# Designing a minibinder for a Pseudonocardiaceae toxin deaminase

The target is the deaminase of a polymorphic toxin system from Pseudonocardiaceae.

Target sequence: MTSSVRATAQNTVTITYDLTLPDKTEISGTETCTTGQNTGAPRYYRRRADGRDRRGRLQYFHMWDPDAQLFDWLANEVFEYYEADPDAYFDGAAGATGTITVVDDQGPCHSCRSVIAQFKREFPKVAITVKYATGDTNRATRAAGVGKGIYGYDKGAVHDGLGWWTKTL

Starting binder sequence: MKFNTTAEMIAYLRENPAIPQKEFNDLLIAAEFTEDQKQIVMEAFLPIYLEYADRVREEKFGAFFNR

In silico complex, binder last:
Amino acid sequence: MTSSVRATAQNTVTITYDLTLPDKTEISGTETCTTGQNTGAPRYYRRRADGRDRRGRLQYFHMWDPDAQLFDWLANEVFEYYEADPDAYFDGAAGATGTITVVDDQGPCHSCRSVIAQFKREFPKVAITVKYATGDTNRATRAAGVGKGIYGYDKGAVHDGLGWWTKTL
Amino acid sequence: MKFNTTAEMIAYLRENPAIPQKEFNDLLIAAEFTEDQKQIVMEAFLPIYLEYADRVREEKFGAFFNR
């Protein structure tokens, strides 16, 4: 087998968003973030910075997590539309409708899941669909063998039998 | 660029707290740090980044985080 089945730390996340603000302005598009990229968006949503193994050793930093960066970025786009006015932003977010589809090939980590949930609380009328793999570098084996997925997150999700889960928030 | 000591890399990170992941990883590889040395660098970088991130967040969003 070739490098396409090798273990990799890279995580690629794509969001497709179609938001309608209360003033009827549409904010739509597609953005992708992968490991090693930096969207430049300020860190807005709360999350842990450190990713540690069971022995407590640092393994990575969550500031580089693609899901979290993309949702920080999208929130910032809406904030900038409202000219950095917090009251206008929160009113706009609360009334915004539409959809966001997230495709995450490594599954959202606990930190990223928290960021997505924070976004949903601010944008409660926006439907967020998360399509995710369950982690691990061998996705076919993950789907077949680890069916447990992401405990507490797979509730209400549908598994396609090939390693992908889909959940609407 | 190749750092000979963890202190050299930590000093660089103080001046470059917004470092992208690829550059960070490339610097660790080029230095040929042991796993213990990598941990020293990462543990030192955590507070450097958090202080930087708090500053940027305050500059951008201070009006509604400081109420």

None of these binders was made or assayed, so all structures and binding effects are predictions.

## Helix 3 and the loop before helix 2

The first step is V56Y, and predicted binding is weaker. In helix 3 of the binder, Val56 rests against the target's Pro42. A tyrosine ring may be too bulky there, but the mutant cannot be placed reliably on the target, so this remains a guess. The starting design stays as the parent sequence, the best so far and the basis for the next mutation.

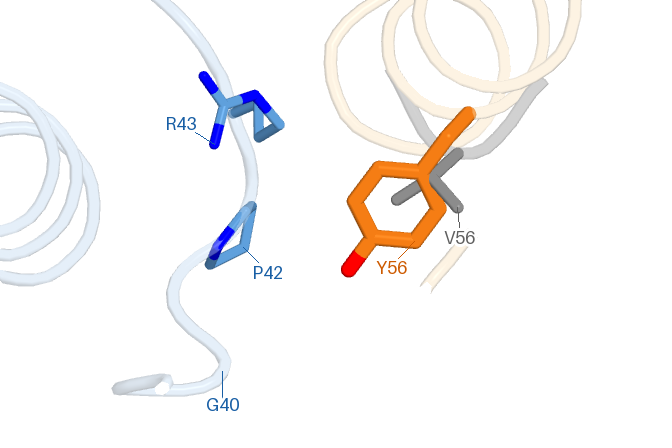
V56Y near the target's Pro42 and Arg43, with the old side chain gray, the new one orange and target residues blue. Throughout, dashed lines are the polar contacts of just the one model drawn; the discussion ignores those that don't recur across predictions.

Combining A18D, P20E and N25Q makes predicted binding stronger. The binder's loop residues Ala18 and Pro20 only graze the target. Their replacements engage it: the backbone of Asp18 hydrogen-bonds to target Asn38, while Glu20 lies against target Gln37 and Asn38 and bonds to the latter's backbone. Position 25, in helix 2, has no lasting contact either way. A better polar match between the loops probably helps, though no mutation is isolated. All three enter the parent sequence.

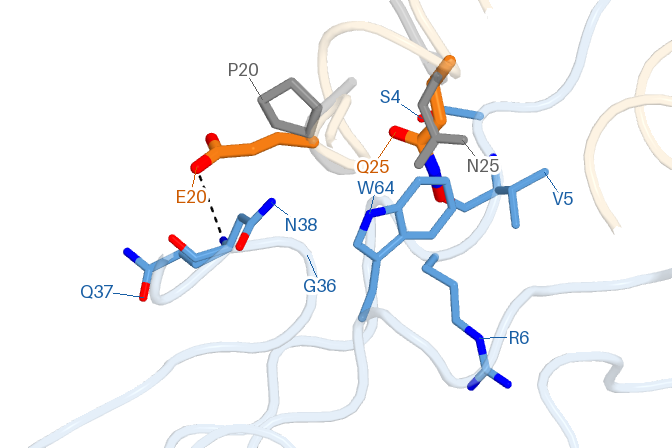
P20E and N25Q, with target residues including Gly36, Gln37, Asn38 and Trp64.

With I19F, F24Y, F45L and K60T, predicted binding is much weaker, and the set is dropped. Binder Phe19 leans on target Met63 and Trp64 but lacks Ile19's backbone hydrogen bond to Trp64. Tyr24 keeps the old partners, Leu45 loses target Met63, and Thr60 gives up the salt bridge to target Glu80. The binder also shifts and loses its loop bonds to target Asn38, so the cost is hard to assign.

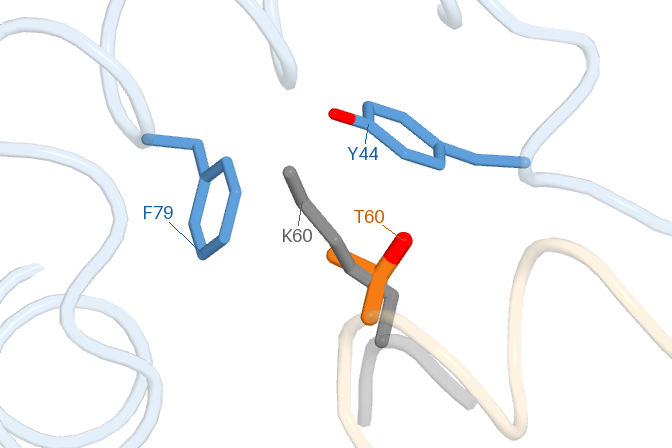
K60T beside target Tyr44 and Phe79, with the old binder laid onto the new pose.

## Helix 3 and the tail

The next step, Y49W, D54E, K60Q and F64R, weakens predicted binding. Binder Trp49 adds contact with target Ala49, Glu54 forms a salt bridge with target Arg46, and position 64 moves from target Pro86 to Phe90. However, neutral Gln60 loses the pairing with target Glu80, and the loop's bonds to target Asn38 vanish again. The losses seem to outweigh the gains, and the parent sequence stands.

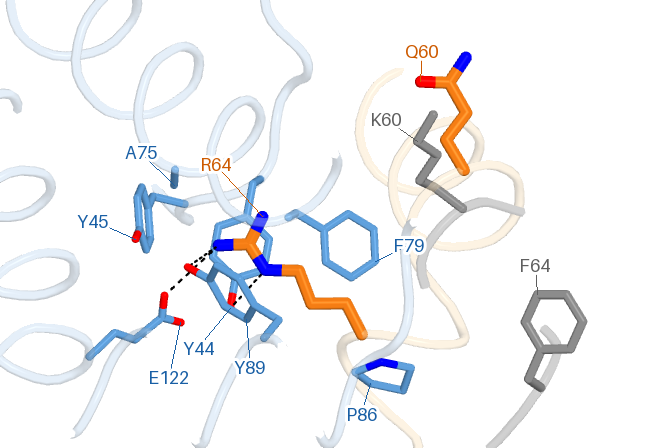
F64R and K60Q near target Tyr44, Phe79 and Pro86, with the old binder laid onto the new pose.

M42K, A53W, F61Y and N66L together give stronger predicted binding and are carried forward. Binder Tyr61 keeps the ring contacts with target Tyr44 and Phe79, adds Pro42 and hydrogen-bonds to Asn76, which phenylalanine's side chain cannot do. Lys42 still lies along target Leu58 and Phe61 but leaves Gln59, Trp53 offers target Arg43 a broader surface than alanine did, and position 66 has no stable partner. The new hydroxyl is an appealing explanation, but the credit belongs to the group.

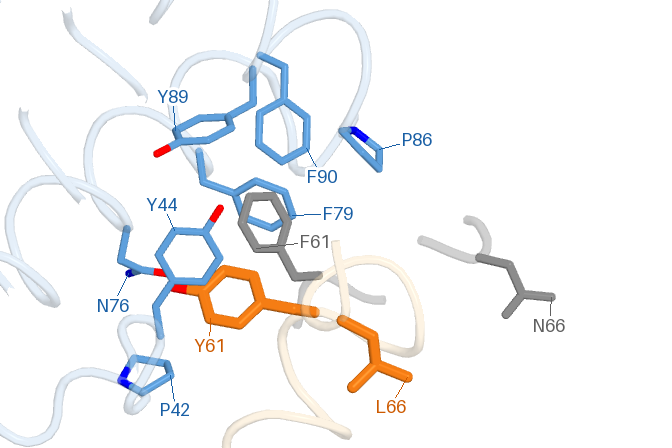
F61Y and N66L, with target residues including Pro42, Tyr44, Asn76 and Phe79.

After L50D, Y52Q and K60R, predicted binding is much weaker, so none is kept. Binder Leu50 and Tyr52 have no persistent target contacts here; Asp50 only brushes target Arg43, and Gln52 gains nothing. Arg60 retains the salt bridge to target Glu80 and adds a hydrogen bond to Asn76. Nearby, binder Arg57 loses its hold on target Arg43 while binder Trp53 gains hydrogen bonds. These exchanges do not readily explain so large a drop.

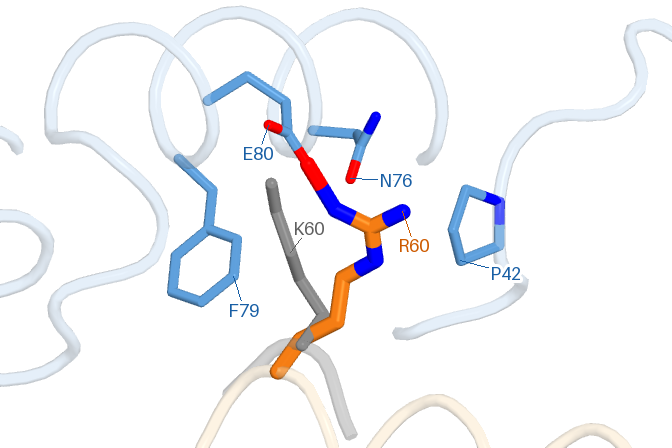
K60R among target Pro42, Asn76, Phe79 and Glu80, with the old binder laid onto the new pose.

The step E20L, K60Y, F64L and F65W also leaves predicted binding much weaker and is discarded. Binder Leu20 has no polar side chain to bond with the backbone of target Asn38, and Tyr60 replaces the salt bridge with hydrogen bonds to target Asn76 and Glu80. In the tail, Leu64 adds contact with target Tyr44, while Trp65 leaves that ring for target Arg46. Giving up two polar anchors at once is a plausible cause.

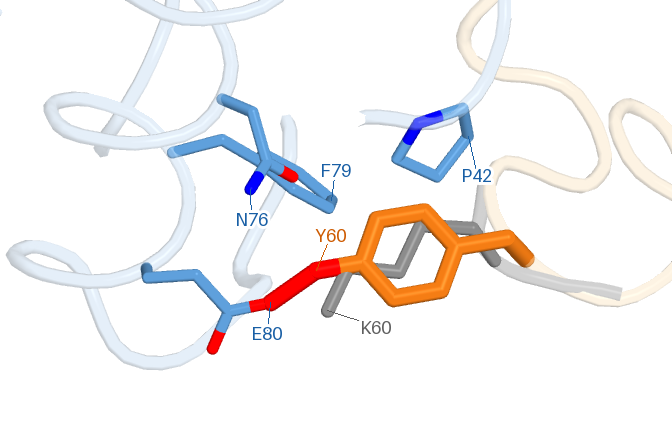
K60Y with target Pro42, Asn76, Phe79 and Glu80.

## Along helix 3

K60R alone makes predicted binding weaker, so the parent sequence keeps its lysine. Arginine preserves the contact with target Pro42 and the bridge to Glu80, and it also reaches Phe79 and Asn76. The contacts do not explain the loss, but evidently a positive charge is not all this site asks for.

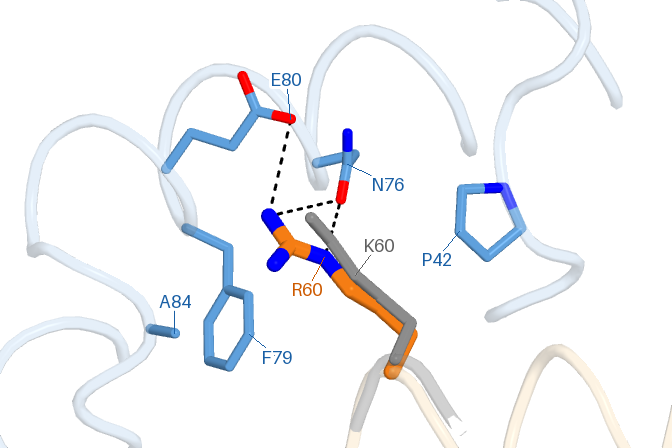
K60R with target Pro42, Asn76, Phe79, Glu80 and Ala84.

On its own, Y52Q weakens predicted binding and is not retained. Neither side chain holds a contact with the target, so the effect may be indirect, perhaps through the tyrosine's support of the binder's fold. Both K60R and Y52Q from the earlier trio are thus costly individually, while the share of L50D is unknown.

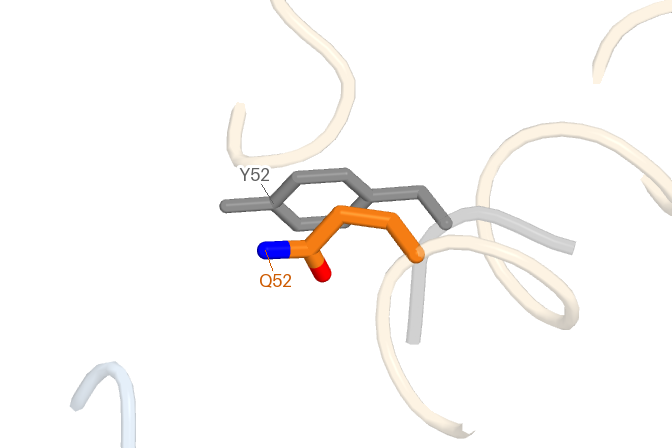
Y52Q, with no target residue close enough to draw.

With Y49M, predicted binding becomes stronger, and the mutation joins the parent sequence. Binder Tyr49 hydrogen-bonds to target Asp50 and touches Phe61 and Met63. Methionine gives up that bond, keeps the other two partners and reaches target Trp64, while binder Leu50 settles against target Ala49 and Met63. A flexible nonpolar chain may fit this hydrophobic patch well enough to outweigh a hydrogen bond.

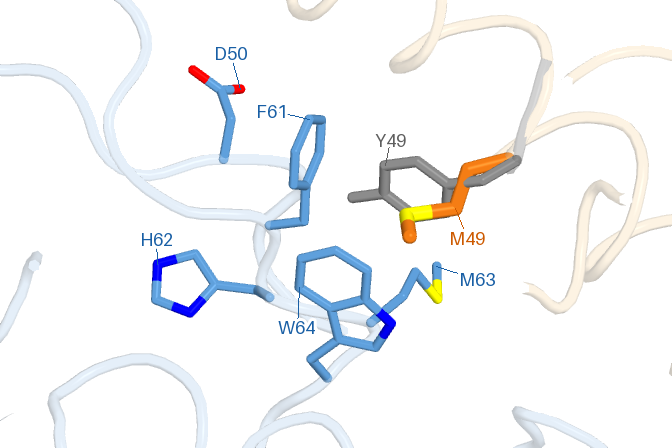
Y49M beside target Asp50, Phe61, Met63 and Trp64.

Reversing a charge with K60E gives much weaker predicted binding, and Lys60 stays. Binder Glu60 abandons target Pro42, Phe79 and Glu80 and pairs with Arg43 instead, probably because Glu80 repels it. The binder's distant loop also loses backbone hydrogen bonds to target Asn38 and Trp64.

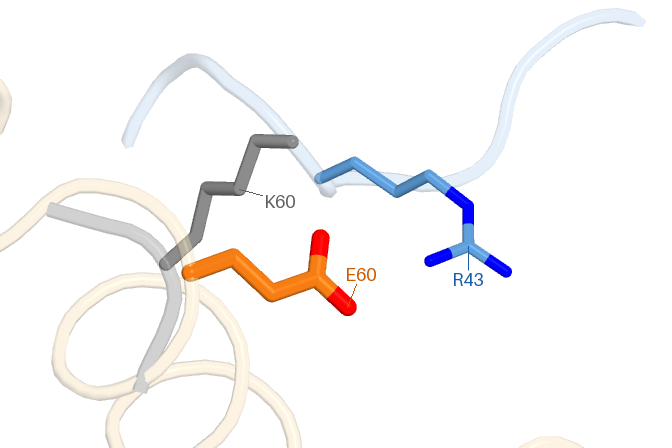
K60E and target Arg43, with the old binder laid onto the new pose.

## The tail loop

L66M leaves predicted binding about the same. Binder Leu66 skims target Tyr44 and Arg46, whereas methionine sits more firmly against Arg46. This peripheral contact seems to count for little, and the parent sequence keeps leucine.

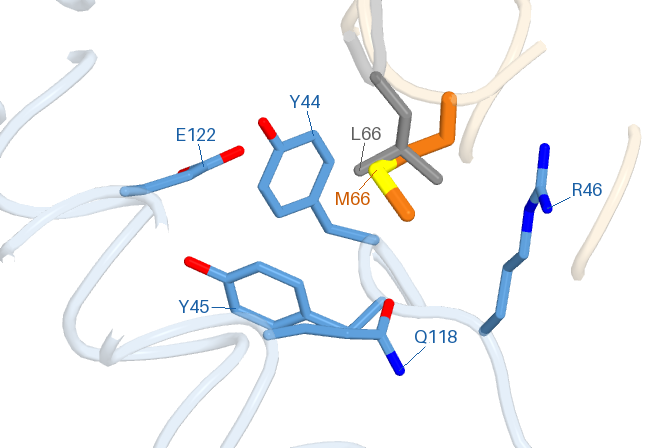
L66M near target Tyr44, Tyr45 and Arg46.

After F65V, predicted binding is essentially unchanged, and the mutation is not adopted. Binder Phe65 touches the target's aromatic cluster of Tyr44, Phe79, Tyr89 and Phe90, while valine reaches only Tyr44. The contacts would suggest a loss and do not explain this tolerance.

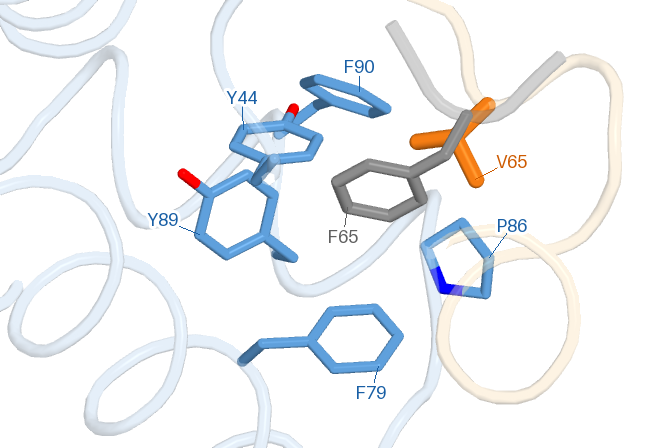
F65V with target Tyr44, Phe79, Pro86, Tyr89 and Phe90.

## The start of helix 3 and the outer loops

Q39E makes no appreciable difference to predicted binding. Binder Glu39 stays against target Arg57 but loses the hydrogen bond to the backbone of Leu58. Attraction to the arginine might offset that loss. The parent sequence retains Gln39.

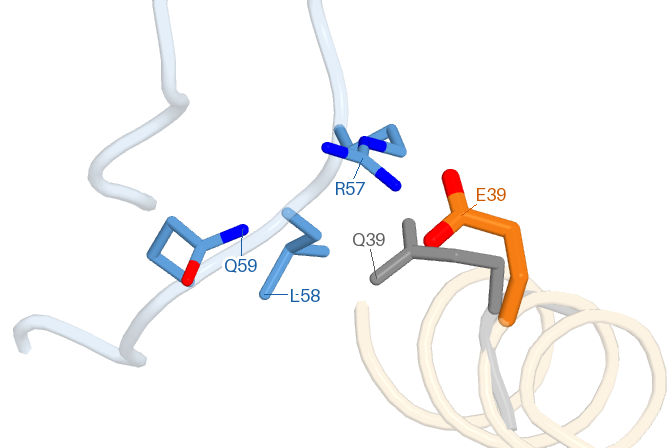
Q39E beside target Arg57, Leu58 and Gln59.

D18L, E43M, K60I and R67M make predicted binding much weaker and are set aside. Binder Leu18 keeps the backbone bond to target Asn38. The other mutations each remove a salt bridge: Glu43 with target Arg52, Lys60 with target Glu80, and Arg67 with target Asp87. Nonpolar chains apparently cannot replace these charge pairs, although their separate costs are unresolved.

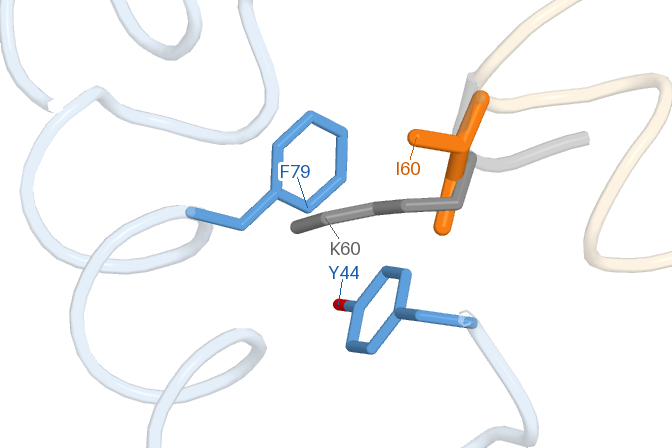
K60I near target Tyr44 and Phe79, with the old binder laid onto the new pose.

K42E yields weaker predicted binding, so Lys42 remains. Binder Glu42 leaves target Leu58 and Phe61 to bond with the backbone of Val5, and binder Gln39 loses its hydrogen bond to target Leu58. Methionine and lysine can both lay a nonpolar stretch across this surface, which the shorter, acidic glutamate probably does less well.

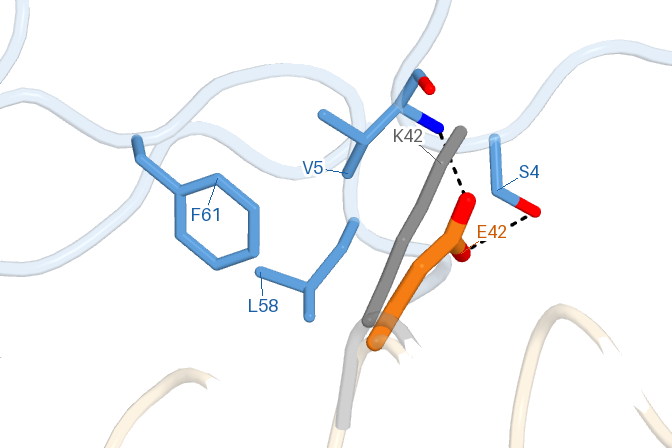
K42E with target Ser4, Val5, Leu58 and Phe61.

## The whole interface

The best design carries A18D, P20E, N25Q, M42K, Y49M, A53W, F61Y and N66L, and its predicted binding is much stronger than the starting binder's.

Final sequence: MKFNTTAEMIAYLRENPDIEQKEFQDLLIAAEFTEDQKQIVKEAFLPIMLEYWDRVREEKYGAFFLR

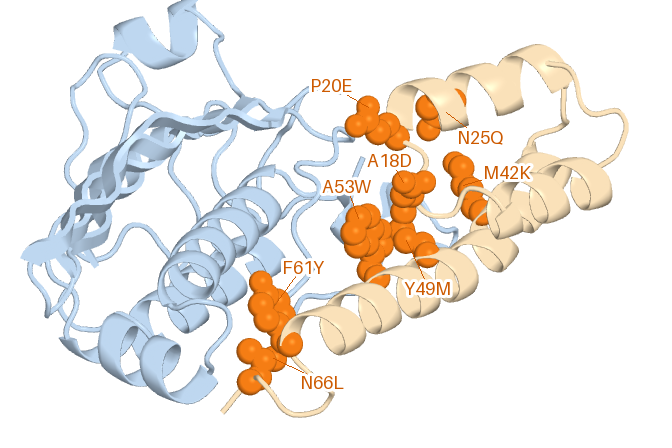
The final complex, with the target pale blue, the binder pale orange and side chains that differ from the start as orange spheres.

The predictions favor nonpolar surface over the target's Leu58, Phe61, Met63 and Trp64, supplied by binder Phe24, Phe45, Leu46, the stem of Lys42 and a flexible Met49. Beside this patch, they favor a polar loop, with Asp18 and Glu20 bonding to target Asn38. Farther along helix 3, Tyr61 offers a ring to target Tyr44 and Phe79 and a hydroxyl to Asn76. Support for these loop residues and Tyr61 comes only from grouped mutations.

The most consistent preference is for binder Lys60 opposite target Glu80: every design that replaces it, even with arginine, has weaker predicted binding. The salt bridges from binder Glu43 and Arg67 may also matter, whereas positions 39, 65 and 66 tolerate the single changes tried. On the binder, the predictions argue against tyrosine at 56, glutamine at 52, glutamate at 42 or 60, and trading charged anchors wholesale for hydrophobic side chains.